# Side-chain swaps in a minibinder against MepB

The starting design was an 85-residue, three-helix minibinder, modelled with its first helix lying along the Staphylococcus protein MepB. All structures and binding outcomes here were computational predictions, and none was measured.

Target sequence: MYKSITLMRTLFNSLNISALDHLTYETYNAEYESYCFQINHCRYRHRLAKKTPTKSGYFVVFWTKDHDNNNRPFTYQEAKDILIITVLDHTHKGLFIIPKSKLLAQRLLYSENNKGKMAMRVYPPWEVNLNPSAQKAQKWQTQYFIDLTHTTDFHLLKKLMTVED

Starting design: MTEEEKMELFNDLQDEMEDLVEAQAALKSSPAAGSPAGLAAAASRASRFDSAFEQFKEVYAQLNIVPGQLEAGEDLQRELERLMQ

Near the start of helix 1, binder E4 hydrogen-bonded to target Y32 and formed a salt bridge with target K50, while binder M7 rested against target W63. Binder E8 hydrogen-bonded to target T52, lay against target F59 and paired with target R121. One turn along, binder N11 sat on target F59 and A119, and binder D12 paired with target K55 and R121. Binder Q14 and D15 met target K117, and binder E22 reached target K136. From helix 2, binder R48 brought a like charge near that same lysine, and from helix 3, binder E81 paired with target K115.

Each mutant was built on the best design so far, called the reference, and compared with it.

1. E16I+E81D was expected to make little difference to binding. Binder E16 had only grazed target N131 and S133, and isoleucine found no lasting partner. The shorter aspartate at 81 lost the salt bridge to target K115, suggesting that this pairing contributed little. The starting design remained the reference.

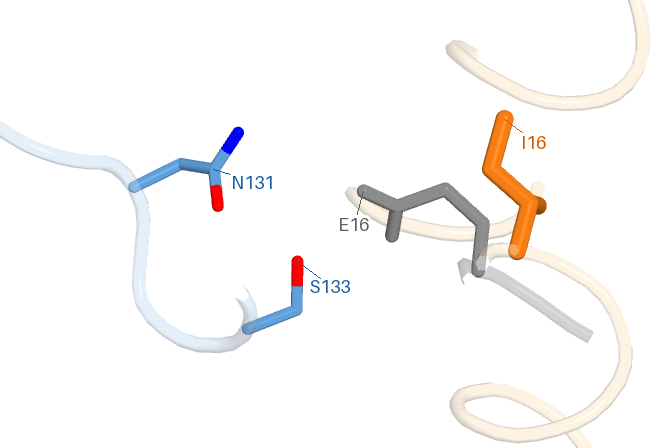
E16I is shown near target N131 and S133, with the old side chain in gray, the new one in orange and target residues in blue. Throughout, dashed lines are the polar contacts of just the one model drawn; the text goes by what most predictions agree on, which may be fewer bonds.

2. L13P+A61P was expected to hurt badly. Neither binder residue had held a steady contact with the target, yet the mutant could not be placed reliably. Proline lacks the backbone amide hydrogen that a helix needs, so these swaps probably damaged helix 1, helix 2 or both.

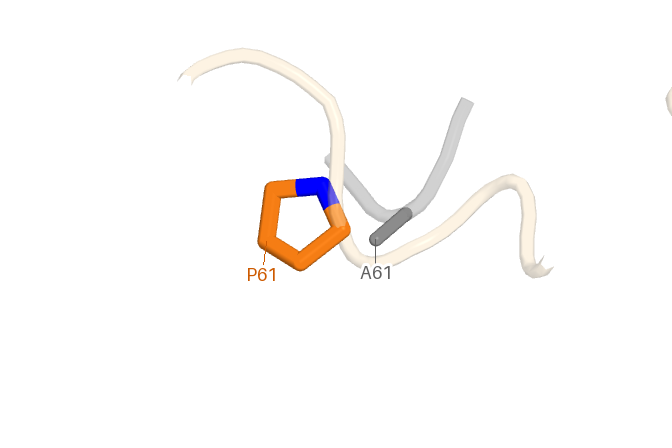
A61P is laid onto the earlier design's pose, with no target residue close enough to draw.

3. E4W+E8I was also expected to hurt. The glutamates had made salt bridges to target K50 and R121 and hydrogen bonds to target Y32 and T52. With hydrophobic side chains in their place, no dependable binding mode emerged. Lost charge pairing was a plausible cause, though this mutant could not show which swap mattered.

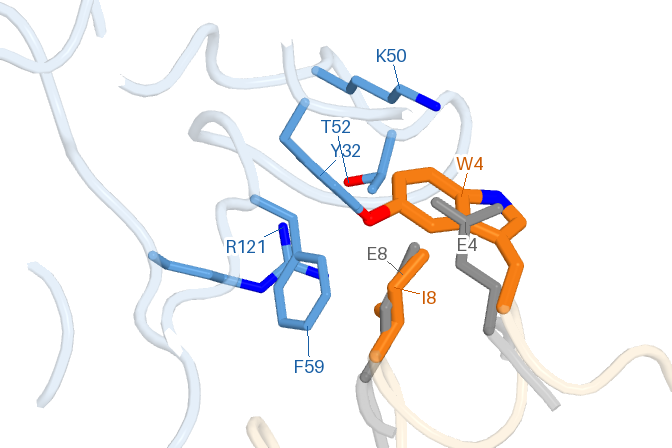
E4W+E8I is shown with target Y32, K50, T52, F59 and R121.

4. For N11Q+D12Q, the prediction was weaker binding. Binder N11 had fitted against target F59 and A119, and binder D12 had bridged target K55 and R121, whereas the mutant's placement was uncertain. Glutamine lengthened both side chains and removed the charge at 12, so crowding or lost attraction could have been responsible.

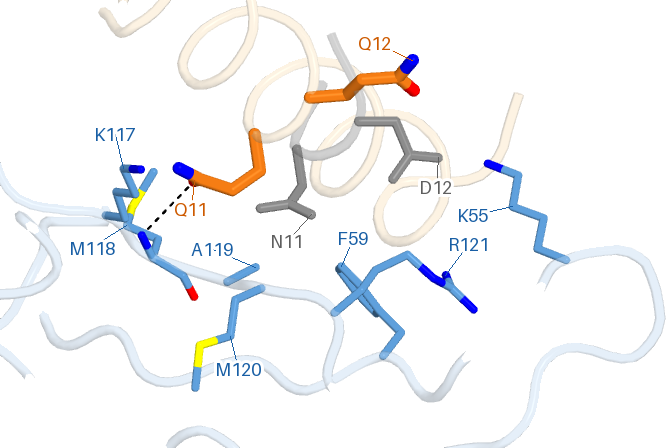
N11Q+D12Q is shown among target residues including K55, F59, A119 and R121.

5. E81Q was expected neither to help nor to hurt. The neutral amide on helix 3 gave up the salt bridge to target K115 and made no steady contact in its place. As in the first mutant, that pairing appeared dispensable.

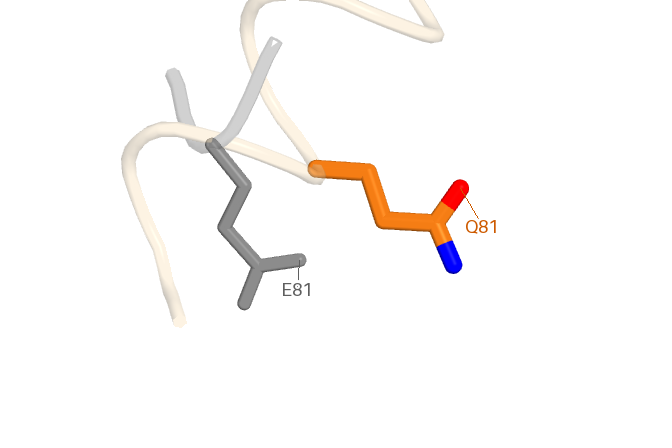
E81Q is shown with the old binder laid onto the new pose and no target residue within drawing range.

6. E4D left predicted binding about level. Aspartate still touched target Y32, but lost the hydrogen bond to it and the salt bridge to target K50, and sat near the like charge of target E31. Binder E8 lost its hydrogen bond to target T52 while settling against target R121. The exact polar arrangement here seemed to be negotiable.

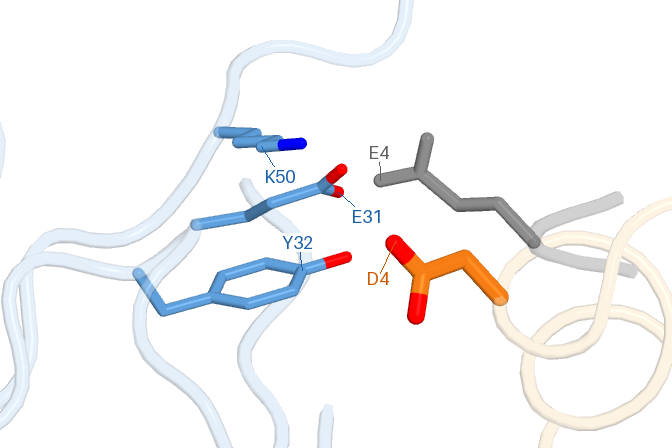
E4D is shown beside target E31, Y32 and K50.

7. No appreciable change was expected from E22D. The shorter acid kept the salt bridge to target K136 and added one to target R107, while binder E18 paired with target K117. The extra pairs brought no evident benefit, perhaps because water competes well for charges at a protein surface.

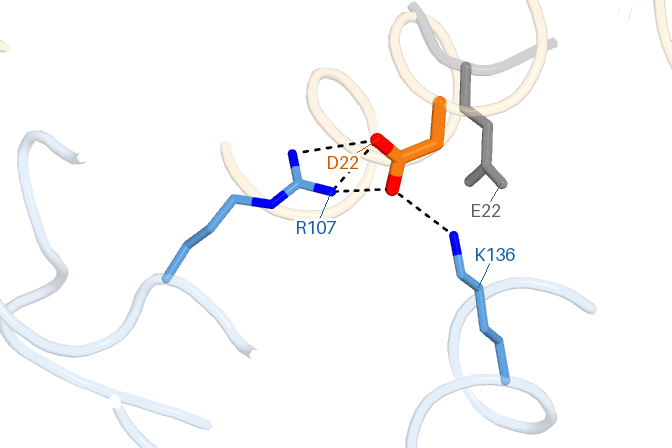
E22D is shown with target R107 and K136.

8. Q55D was expected to be neutral. On helix 2, glutamine had brushed target N131, and aspartate made similarly faint contact with target N131 and P132. The position probably lay too far out for the added charge to matter.

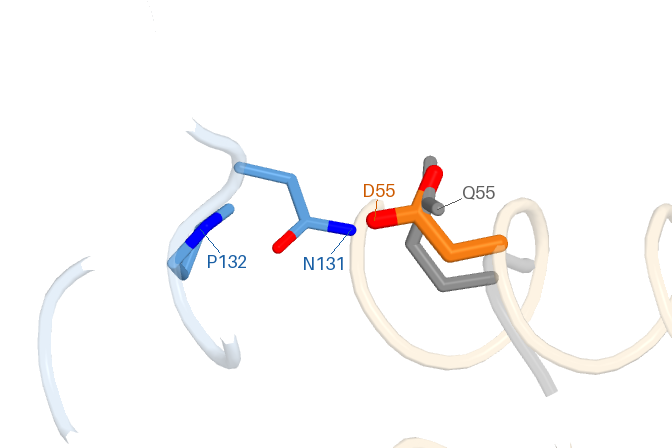
Q55D is shown near target N131 and P132.

9. With E4W+E16A, predicted binding stayed much the same. Tryptophan lay against target Y32 in place of the glutamate's hydrogen bond and salt bridge, and alanine lost the light touch on target N131 and S133. Elsewhere, binder M7 met target F59, binder E8 leaned on target T52, and binder E18 paired with target K117. These gains may have offset the losses.

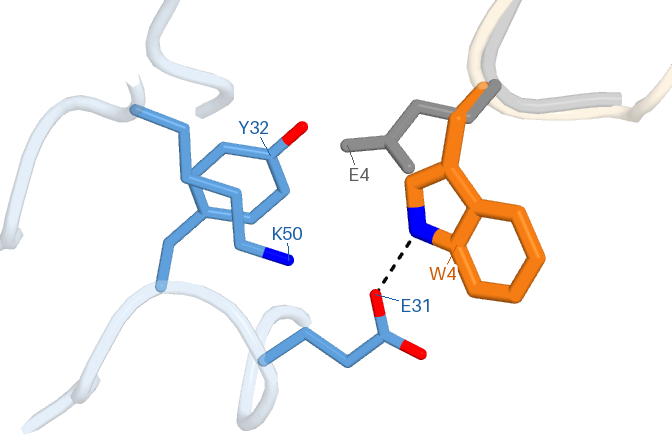
E4W is shown with target E31, Y32 and K50.

10. E4Y was expected to have little effect. Tyrosine traded the glutamate's polar bonds for packing against target E31, Y32 and V61. Binder E8 also nestled against target T52 and R121, and binder Q55 hydrogen-bonded to target N131. Broader contact did not by itself make a better design.

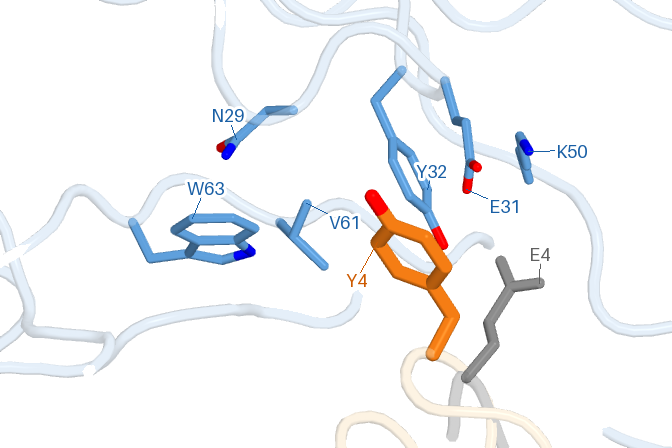
E4Y is shown among target residues including E31, Y32, K50 and V61.

11. M7F+E8Y was expected to hurt. Methionine had rested on target W63, and glutamate had engaged target T52, F59 and R121, but the mutant had no trustworthy pose. The rigid rings may have fitted poorly. Like the third mutant, this one also removed the acid facing target R121, a possible shared cause.

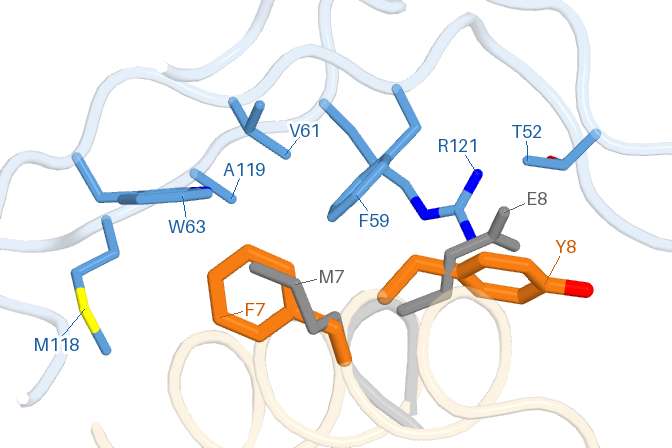
M7F+E8Y is shown with target residues including T52, F59, W63 and R121.

12. On its own, E4W was expected to leave binding essentially unchanged. The ring again lay against target Y32, without the former hydrogen bond or the salt bridge to target K50. This suggested that the third mutant had suffered from E8I, either alone or in combination with the tryptophan.

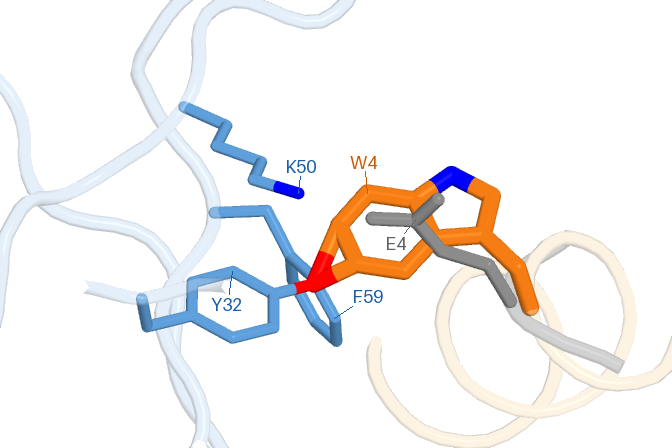
E4W is shown beside target Y32, K50 and F59.

13. E4L likewise brought no expected gain or loss. Leucine gave up the polar bonds to target Y32 and K50 and touched target F59 instead. Binder position 4 had now accepted acidic, aromatic and aliphatic side chains, apparently because each could find some contact among the nearby target rings.

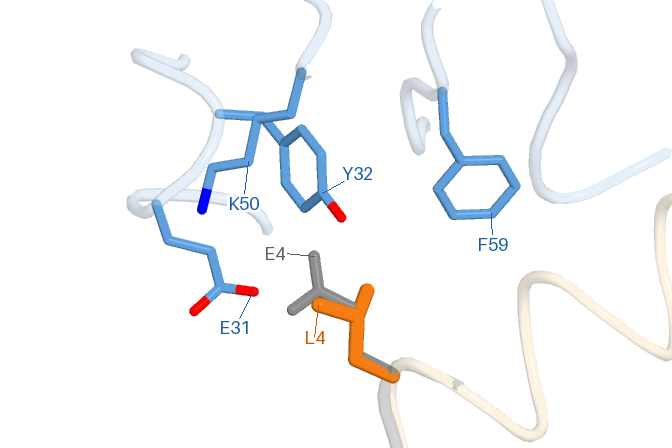
E4L is shown with target E31, Y32, K50 and F59.

14. D12T+D15M was expected to hurt binding. The aspartates had formed salt bridges with target K55, R121 and K117, whereas threonine scarcely reached target K55 and methionine lay against target S133. Binder N11 gained a hydrogen bond to the backbone of target A119, binder D19 gained one to target S133, and binder E18 paired with target K117. These did not make up the difference, implying that this basic patch preferred an acid at 12, 15 or both.

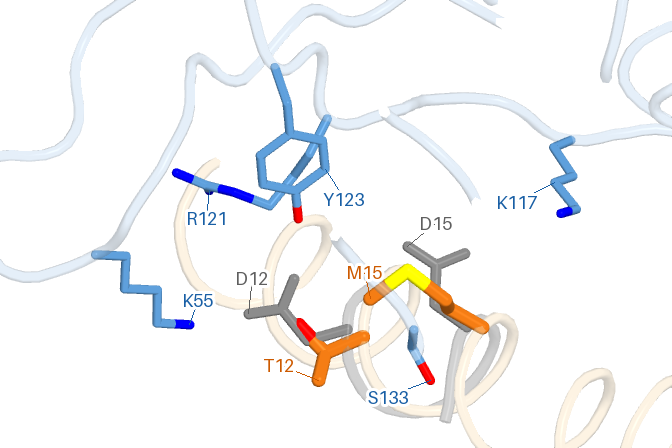
D12T+D15M is shown with target K55, K117, R121, Y123 and S133.

15. P67G was expected to change little. Neither proline nor glycine at the start of helix 3 made lasting contact with the target. Binder E18 paired with target K117 and binder Q62 hydrogen-bonded to target K55, without clear benefit. The starting design was still the reference.

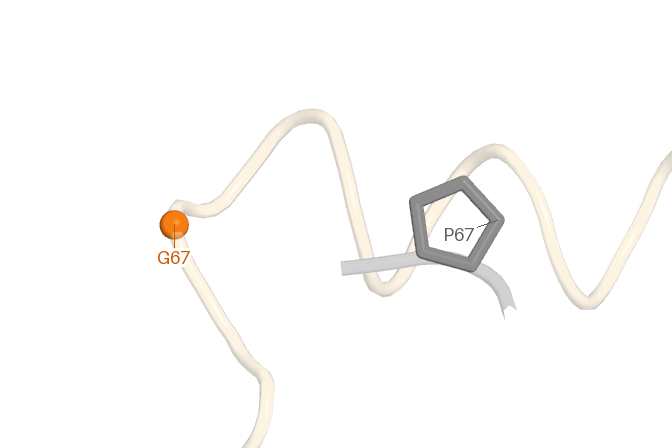
P67G is shown with the old binder laid onto the new pose and no target residue near enough to draw.

16. E54A+G68D was expected to help, and it became the reference. Neither position held a steady target contact before or after, so their contacts did not explain the gain. Alanine favors helices, and aspartate often stabilizes a helix's first turn, so the swaps might have steadied helices 2 and 3. Neither was tested alone, and both were carried forward.

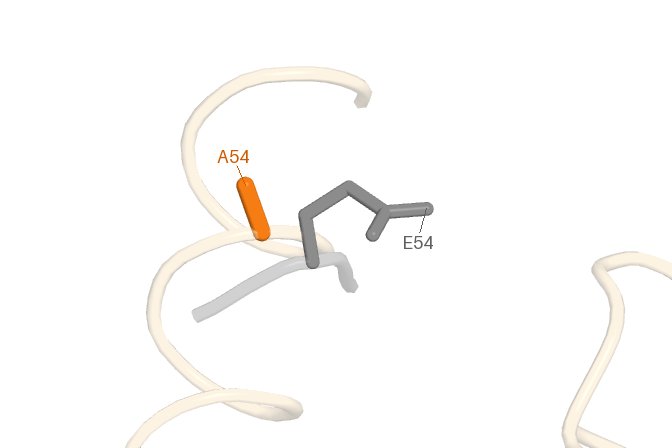
E54A is shown with no target residue close enough to draw.

17. V66L was expected to help greatly. In the loop before helix 3, valine had made no steady target contact. Leucine pressed against target D66 and R72, and its backbone hydrogen-bonded to that of target N71. The pose shifted, bringing binder M7 and F10 onto target M118 and binder E4 against target Y32. Binder M7 left target V61, and binder E16 lost hydrogen bonds that it had made in the reference to target N131 and S133. Leucine's longer reach plausibly let the loop anchor the binder at a second site. This mutant became the reference.

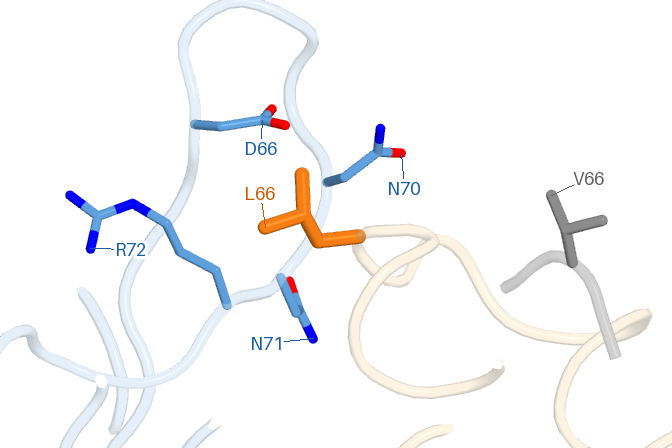
V66L is shown with target D66, N70, N71 and R72, with the old binder laid onto the new pose.

18. L13P+L66S was expected to hurt severely, and the reference was kept. Binder L13 had no steady target partner, while binder L66 had engaged target D66, N71 and R72, and the mutant gave no reliable pose. Small, polar serine probably could not replace leucine's packing. However, proline might have disrupted helix 1 by itself, so the loss could not be assigned to either swap.

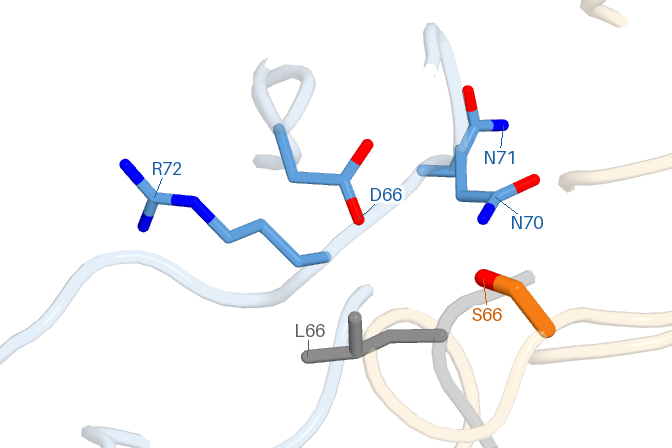
L66S is laid onto the earlier design's pose beside target D66, N70, N71 and R72.

The best design overall was mutant 17, carrying E54A+V66L+G68D. Its interface was modelled with confidence, and it was expected to bind far better than the starting design.

Final design: MTEEEKMELFNDLQDEMEDLVEAQAALKSSPAAGSPAGLAAAASRASRFDSAFAQFKEVYAQLNILPDQLEAGEDLQRELERLMQ

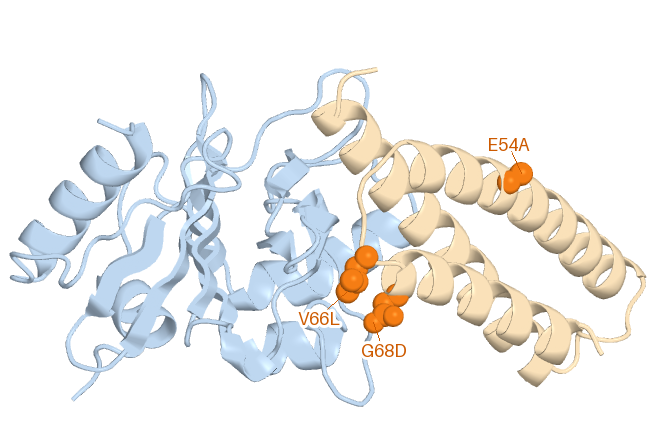
The whole final complex is shown with the target in pale blue, the binder in pale orange and the side chains that differ from the start as orange spheres.

Against MepB, the predictions favored an acidic face on helix 1. Binder E8, D12 and D15 met the basic patch of target R121, K55 and K117, and every mutant that removed any of them fared worse, although always with two swaps at once. Beside them, hydrophobic binder M7 and F10 covered target M118, with M7 also on target W63, and compact binder N11 fitted against target F59 and A119. Binder E18, D19 and E22 extended the face to target K117, S133 and K136, and either acid served at 22.

The clearest single preference was for leucine over valine at binder position 66. In the final model, binder N64 and L66 made backbone hydrogen bonds with target N71, binder I65 and Q69 joined the packing around target M118, and helix 3 gathered around target K115, which paired with binder D75. Binder A54 and D68 were favored as a pair, while the swaps tried at 4, 16, 55, 67 and 81 offered little. The predictions argued against prolines within helices, against neutralizing the central acids and, more tentatively, against enlarging binder residues 7 and 11 or shrinking residue 66.